# Side-chain replacements in a nanobody against a DUF721 protein

A glutamate stood out on one helix of the binding site, a negative charge beside a patch of valine, leucine and isoleucine. The site belonged to a DUF721 domain-containing protein from Bacteroidales, and the binder was a 112-residue nanobody. All structures and outcomes here came from prediction, and none was measured in an experiment.

Target sequence: MKRTDPEKIGDVLRQTLSNSGLTDRLYETRAINLWPSVVGDEIAALSSRPMIFKRIMTVYVRNAALRQELNMSRSSLVKIINETLGREVITDIRFR

Starting nanobody: EVQLVESGGGLVQAGGSLRLSCVASGIFFGLAVMAWYRQPPGNERDWVATIMGGSTKYADSVKGRFTVSRDNAKNTLYLQMNSLEPEDTATYYCWDRIREIWGQGTLVTVSS

Structure prediction before any mutation:
């Protein structure tokens, strides 16, 4: 069956992007780059660039009090990141 | 221990302007993701505006009339309300999205 309908072509492209590891890497990069907007420039400057592995974001934070505060907000931080991107990119954040 | 306190509410004539403030105390890190909500008399709380990093978003009913901003040095969130209408009458609340805490609210009454 041949389709020339623009809507059908758009569906094929969307499905292909959804099923590829390139889509996952793209959204992971967007999540990492979102970190300064989520926590603010001051906190971002006191933390490492995030890393994502198997849907877990890891951020190193030297200041123990700040790390404890961030740990108390892990659930809301995950929600904010995923909701902003419109996709479940991460399932947890770990502050080391 | 973290508290949000709104202020700046009051009675204002239709077409007027008002600036609300929300001061945070007891926080270790800043007000990175904040929102304003409002609760009209006898109704549910409605989302008004959100600020995250340098990005702002507004409910359609207030777009172009309200501006959210913040001053991180003062741990203060602002809502500038212009061209006020009687439908804007509500108790206005600030909301810390990260910590999931509400302020006490400040009443805005817009009369014709």
């Amino acid at each position: 069956m041949k389709r020339t309908d623009p809507e059908k072509i758009g569906d094929v492209l969307r499905q292909t992007l959804s099923n590829s590891g390139l889509t996952d890497r793209l959204y992971e990069t967007r999540a990492i780059n979102l970190w300064p907007s989520v926590v603010g420039d001051e906190i971002a400057a006191l933390s490492s660039r995030p890393m994502i592995f198997k849907r877990i974001m890891t951020v190193y934070v030297r200041n123990a009090a700040l790390r404890q505060e961030l740990n108390m907000s892990r659930s809301s931080l995950v929600k904010i990141i995923n909701e902003t991107l419109g996709r479940e990119v991460i399932t947890d954040i770990r502050f080391r | 221990e973290v508290q949000l306190v709104e202020s700046g509410g009051g009675l204002v004539q239709a077409g007027g302007s008002l600036r609300l403030s929300c001061v945070a105390s007891g926080i270790f890190f800043g007000l990175a993701v904040m929102a304003w909500y409002r609760q009209p008399p006898g109704n549910e709380r409605d989302w008004v505006a959100t600020i995250m990093g340098g990005s702002t978003k507004y409910a359609d009913s207030v777009k172009g009339r309200f501006t959210v901003s913040r001053d991180n040095a003062k741990n203060t969130l602002y809502l500038q309300m212009n061209s006020l209408e009687p439908e804007d009458t509500a108790t206005y609340y600030c909301w810390d999205r990260i910590r999931e805490i509400w302020g006490q609210g400040t009443l805005v009454t817009v009369s014709s």

Residues are numbered sequentially along each chain, with no antibody numbering scheme.

In the starting model, the binder's CDR1 laid F28 and F29 over a target patch including I43, A65, L66 and E69, while A32 and V33 met target V39 and V38. In CDR2, M52 rested on target V38 and T84, and G53 formed a backbone hydrogen bond with target S37. In CDR3, R97 paired with that glutamate, E83, while I98 and E100 lay along the same target helix. Each mutant was built on the current lead, initially this design, and compared with it.

## Mutant 1: V33T

V33T was predicted to be very harmful. Binder V33 had rested against target V38, and the mutant gave no reliable binding pose. Threonine has nearly the shape of valine but exchanges a methyl for a hydroxyl, which probably sat poorly so close to a nonpolar surface.

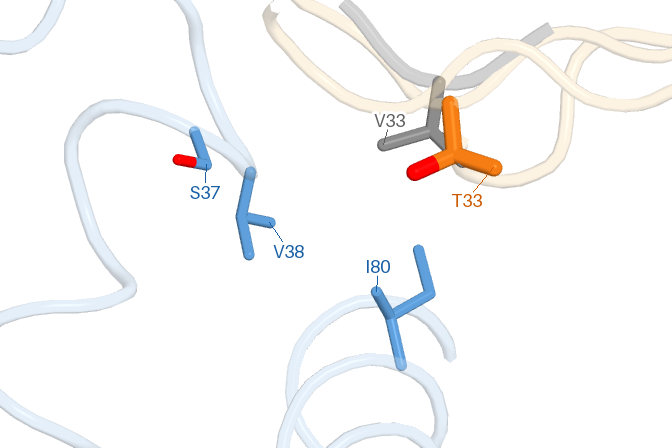
V33T overlaid on the earlier design's pose near target S37, V38 and I80, with the old side chain gray, the new one orange and target residues blue. In every panel, a dashed line is a polar contact in that particular model; a bond that most other predictions lack is treated as absent in the text.

## Mutant 2: I98L + R99E

The calculation strongly disfavored I98L + R99E, and the complex could not be placed with confidence. Binder I98 had contacted target L77 and hydrogen-bonded through its backbone to S76, while R99 only grazed target E69 and S73. Leucine branches differently, and glutamate might be repelled by E69; either could have been responsible.

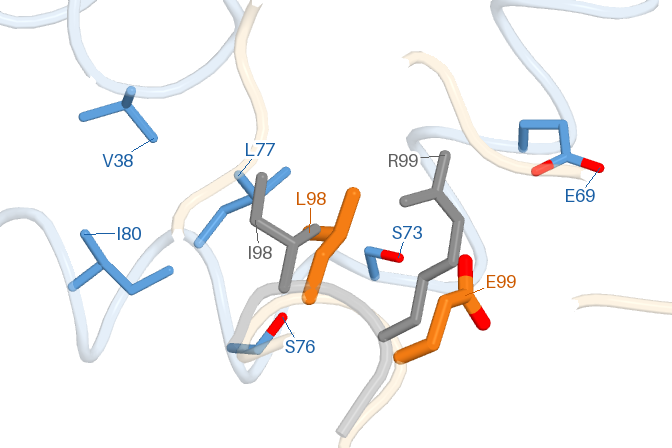
I98L + R99E overlaid on the earlier pose, with target V38, E69, S73, S76, L77 and I80.

## Mutant 3: A32L + R97Q

A32L + R97Q was also predicted to do great harm, leaving no dependable pose. Leucine added bulk where the small binder A32 had met target V39. Glutamine removed the charge with which R97, lying across target I80, had formed a salt bridge to E83. Crowding and lost charge were both plausible causes.

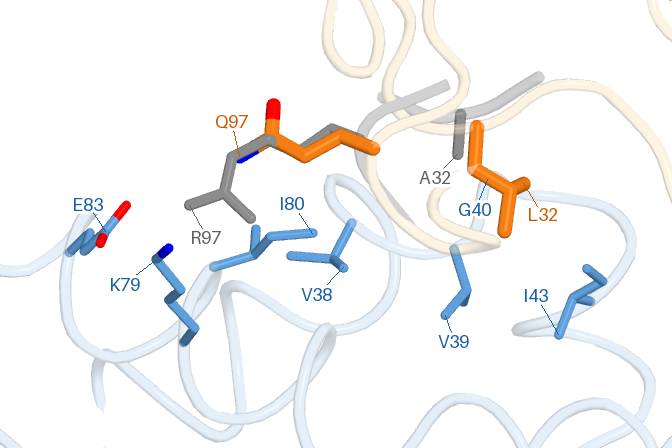
A32L + R97Q among target V38, V39, G40, I43, I80 and E83.

## Mutant 4: G53F + R97K

G53F + R97K was heavily disfavored, and its binding mode was uncertain. Binder G53 had bonded backbone to backbone with target S37, a close approach that a phenyl ring might obstruct. Lysine kept the charge of R97 but offered E83 a shorter, single-amine partner. Their effects could not be separated here.

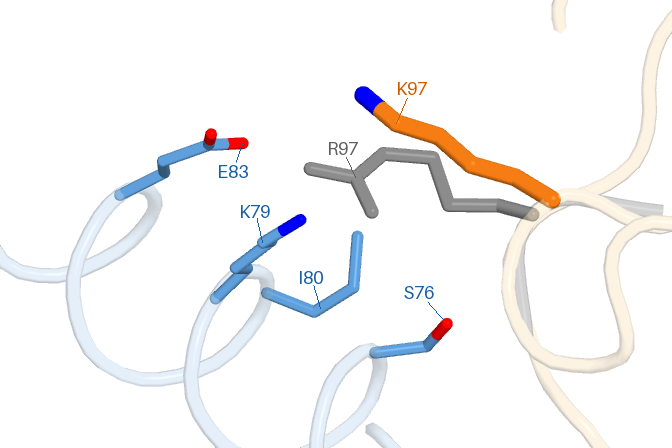
The R97K replacement beside target S76, K79, I80 and E83.

## Mutant 5: M52Y + R99D

A large penalty was predicted for M52Y + R99D, again without a trustworthy pose. The flexible binder M52 had fitted against target V38 and T84, where a rigid ring may have been awkward. Aspartate at 99 also brought a negative charge toward target E69.

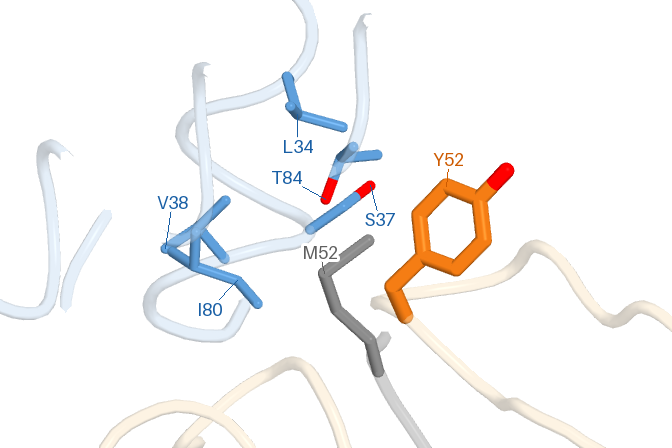
The M52Y replacement with target L34, S37, V38, I80 and T84.

## Mutant 6: V33H + R97K

V33H + R97K was predicted to be harmful. Binder H33 gave up valine's packing on target V38 and only brushed I80, and M52 lost its contact with target T84. K97 retained both the I80 contact and the E83 salt bridge. Looser nonpolar packing was a possible explanation, although lysine could have contributed.

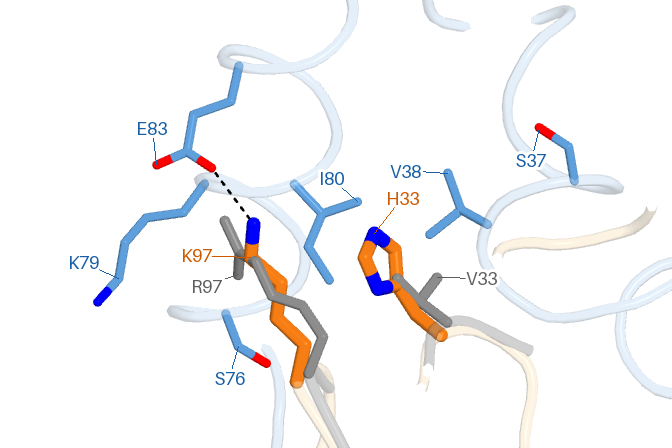
V33H + R97K with target S37, V38, I80 and E83.

## Mutant 7: R97D

R97D alone was strongly disfavored by the calculation, which found no convincing pose. Aspartate was too short to mimic arginine's packing on target I80, and it faced E83 with a like charge. An attraction had presumably become a repulsion.

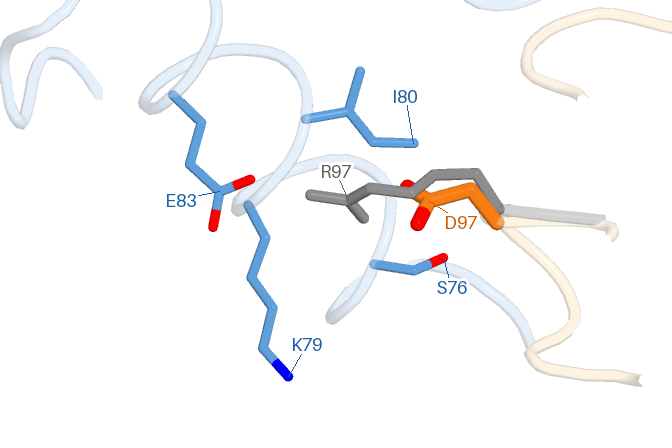
R97D overlaid on the earlier pose beside target S76, K79, I80 and E83.

## Mutant 8: R99F

R99F was predicted to be severely harmful, and no pose could be trusted. The light contact of binder R99 with target E69 and S73 did not account for so large an effect. Arginine may have supplied a longer-range attraction to E69, or supported the shape of CDR3.

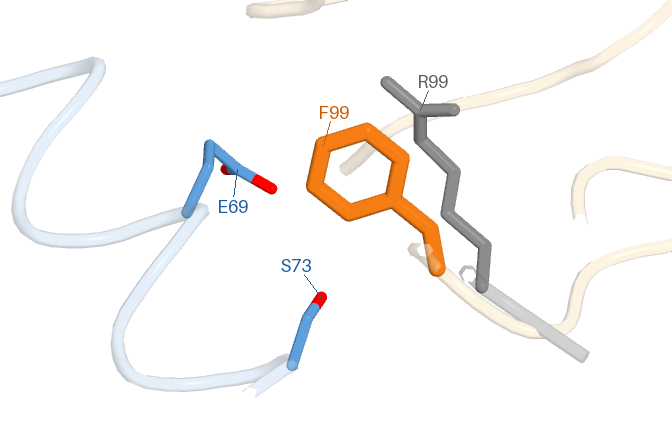
R99F near target E69 and S73.

## Mutant 9: I98F + R99P

The calculation went heavily against I98F + R99P and left the pose unresolved. Phenylalanine enlarged the binder side chain that had met target L77. Proline removed the charge near E69 and restricted the backbone next to the hydrogen bond between I98 and target S76.

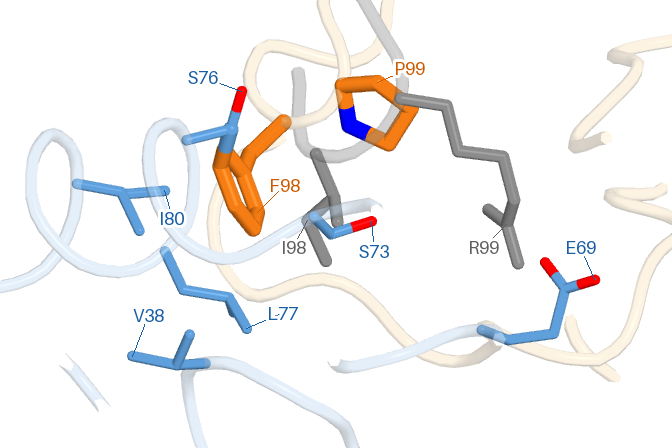
I98F + R99P with target V38, E69, S73, S76, L77 and I80.

## Mutant 10: I98F

I98F by itself was predicted to be very harmful, with no credible pose, so this replacement did not need proline to do damage. The space beside target L77 apparently suited isoleucine's compact, branched shape, and a ring may have displaced the backbone from S76.

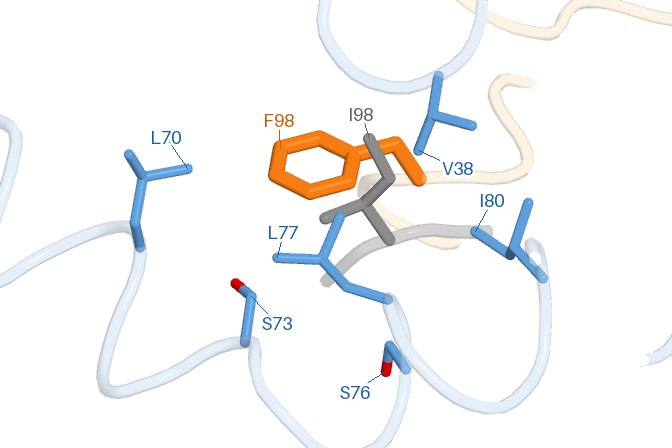
I98F among target V38, L70, S73, S76, L77 and I80.

## Mutant 11: A32G + V33Y

A32G + V33Y was predicted to be helpful and became the current lead. Binder G32 skimmed target S37 through G40 where alanine had pressed on V39, and Y33 packed against I80 instead of V38.

The effects spread. Binder I98 gained a backbone hydrogen bond to target S73, and framework N72 reached target E42. F29 traded target E69 for A65, while F28 lost A65 and L66. Glycine may have let CDR1 settle differently, but neither replacement could be credited alone.

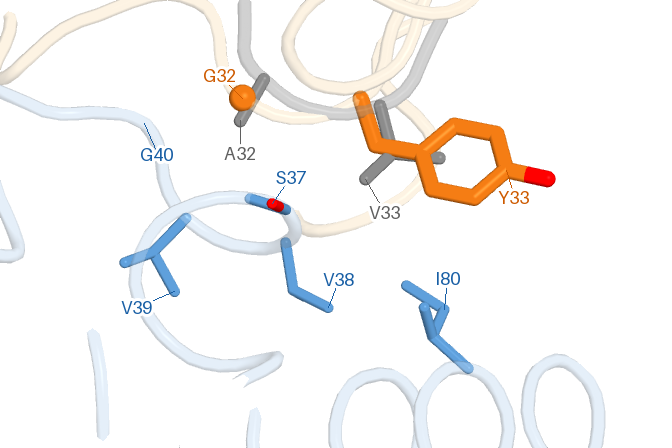
A32G + V33Y with target S37, V38, V39, G40 and I80.

## Mutant 12: R97K

On the new lead, R97K was strongly disfavored. Binder K97 still lay against target I80 but made no salt bridge to E83. Lysine had managed that bridge in mutant 6, so it was probably just a less dependable partner than arginine, with its longer reach and broad guanidinium group.

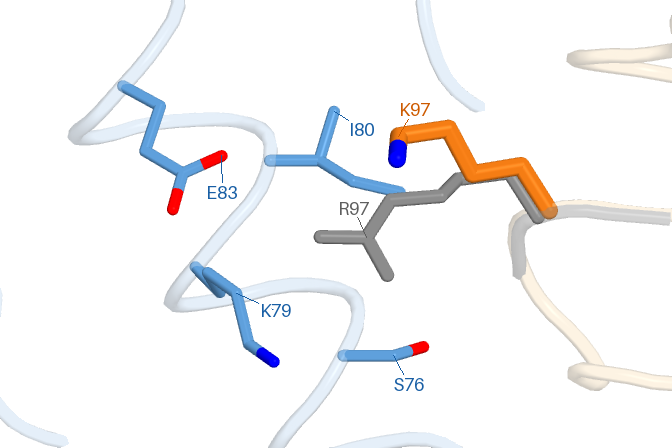
R97K beside target S76, K79, I80 and E83.

## Mutant 13: F29G + Y33V

The calculation favored F29G + Y33V, and the pair was carried forward. Binder F29 had covered target I43, L46, A65 and L66, whereas glycine only grazed E42 and I43. The restored V33 left I80, packed on V38 and formed a backbone hydrogen bond with it.

Binder F28 regained target L66 and M52 picked up S37 and T84, although N72 left E42. Removing a large ring may have allowed closer seating, though the return to valine could also have contributed.

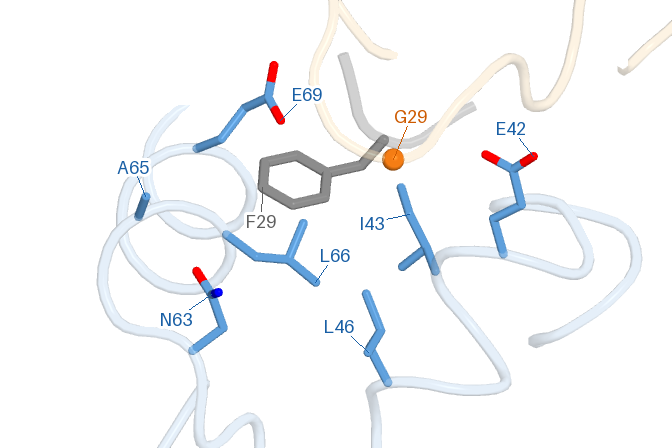
The F29G replacement with target E42, I43, L46, A65, L66 and E69.

## Mutant 14: G32P

G32P was predicted to be very harmful. Binder P32 packed on target V38 and V39, which glycine had only brushed, and I98 gained target I80, while E100 lost S76. The added packing did not explain the penalty. Proline may have forced an unsuitable backbone shape next to the hydrogen bond made by V33.

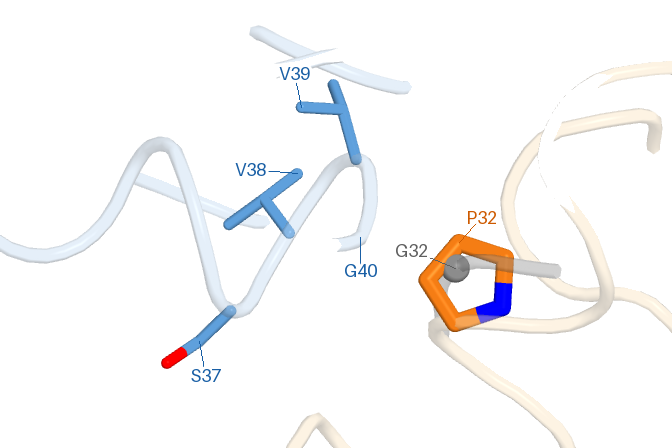
G32P against target S37, V38, V39 and G40.

## Mutant 15: G30R + M52T

G30R + M52T was sharply disfavored. Binder G30 had been just within reach of target E42, but arginine found no stable partner. T52 kept only a faint contact with S37, where methionine had spanned S37, V38 and T84. Binder F28 gained target I43 and L46, evidently without compensating. Lost reach at 52 was a plausible cause, but was not isolated.

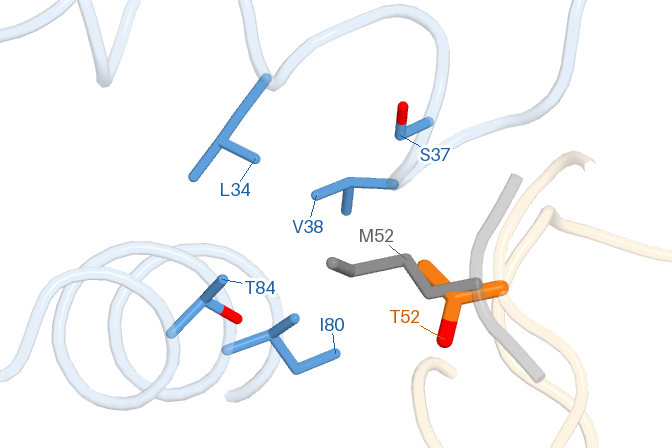
The M52T replacement with target L34, S37, V38, I80 and T84.

## Mutant 16: G29P

G29P was predicted to be harmless but no real gain, so the current lead kept glycine. Binder P29 lost the faint contacts with target E42 and I43, and F28 gained L46. Position 29 apparently no longer needed to touch the target.

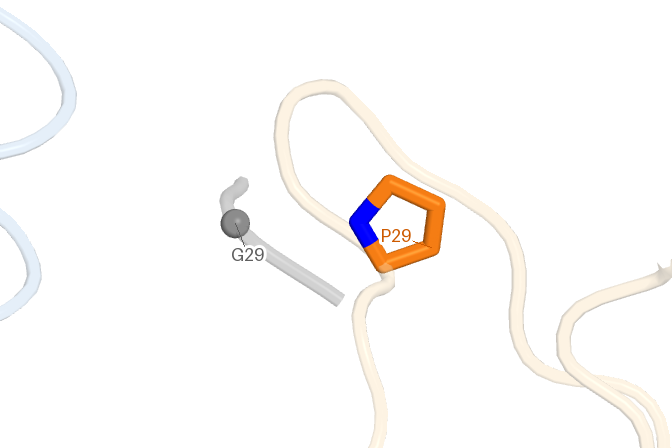
G29P with the old binder overlaid on the new pose, and no target residue close enough to be drawn.

## Mutant 17: F28L

F28L was favored by the calculation and became the current lead. Binder F28 had lain on target N63 and L66, while leucine settled against A65, L66 and E69. The smaller, branched side chain seemed to fit this stretch of helix better than a flat ring while remaining nonpolar.

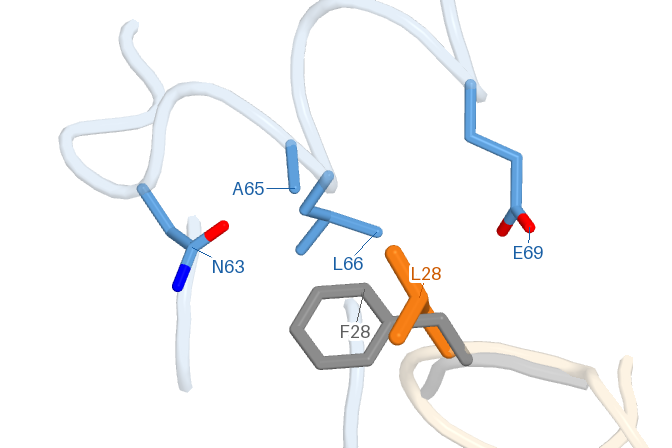
F28L with target N63, A65, L66 and E69.

## Mutant 18: E100S

The prediction for E100S was harmful. Binder E100 had packed against target S76, and serine made a hydrogen bond to it instead. That bond may have been worth little at an exposed position, where water competes, and the longer side chain's contact was lost.

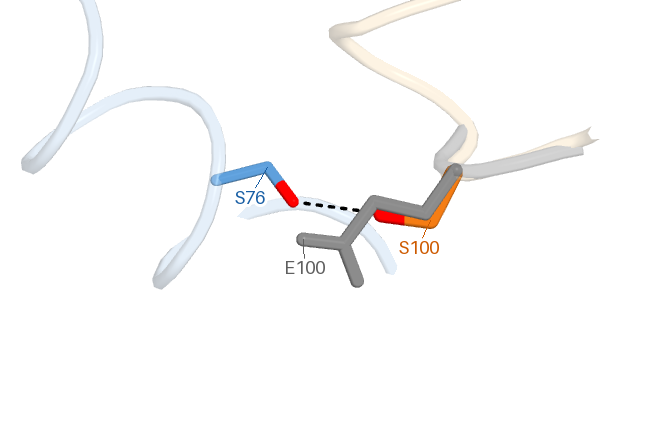
E100S beside target S76.

## Mutant 19: G26P + L28F

G26P + L28F was disfavored. Neither glycine nor proline at binder position 26 held a contact with the target. F28 only skimmed target I43, L66 and E69, giving up leucine's firmer packing. Binder V33 gained target I80, and I98 lost V39. This agreed with mutant 17, although proline could also have altered the loop.

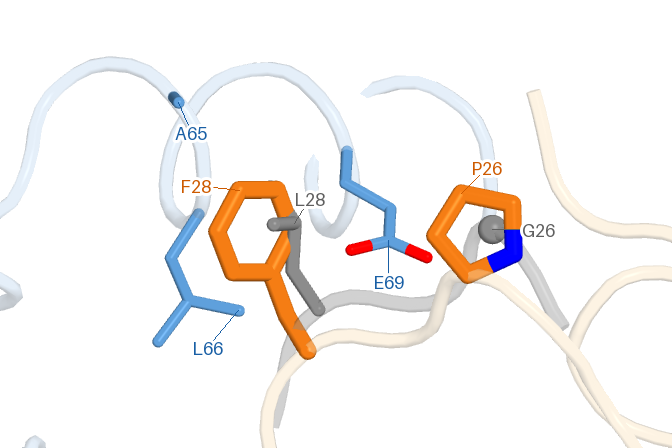
G26P + L28F with target A65, L66 and E69.

## The final design

Mutant 17 was the best design overall. It carried F28L + F29G + A32G, with position 33 back at valine, and the calculation favored it by a wide margin over the start, with a confidently modelled interface.

Final nanobody: EVQLVESGGGLVQAGGSLRLSCVASGILGGLGVMAWYRQPPGNERDWVATIMGGSTKYADSVKGRFTVSRDNAKNTLYLQMNSLEPEDTATYYCWDRIREIWGQGTLVTVSS

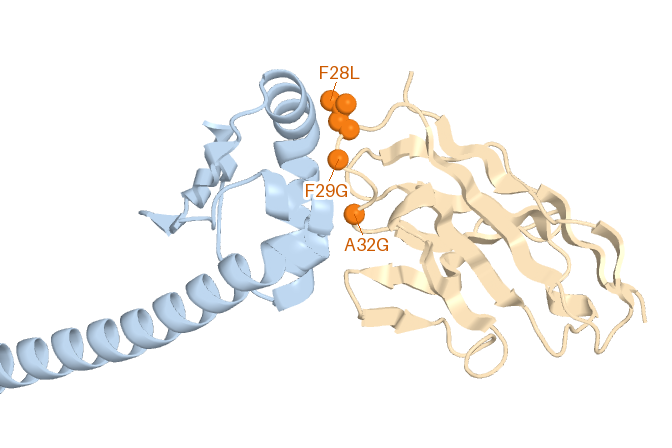
The whole final complex, with the target pale blue, the binder pale orange and side chains that differ from the start as orange spheres.

## What the predictions favored for this target

In CDR3, the predictions favored arginine at binder position 97, lying across target I80 and pairing with E83; even lysine was a poor substitute. They favored isoleucine at 98, which in the final model packed on target V38, V39 and L77 and bonded through its backbone to S73 and S76. R99 ended in a salt bridge with target E69, and every mutant that replaced it fared much worse. At 100, glutamate was preferred to serine.

Around target S37 and V38, the best design used valine at binder position 33, a long, flexible methionine at 52 and glycine at 53, with backbone hydrogen bonds from 33 and 53. Tyrosine at 33 was accommodated alongside G32. The rest of CDR1 did best with less bulk: leucine at 28 against target A65, L66 and E69, glycine or proline at 29, and glycine at 32.

The clearest things to avoid were an acid at 97, phenylalanine at 98 or 99, threonine at 33 and proline at 32. An added contact or hydrogen bond did not by itself make predicted binding better.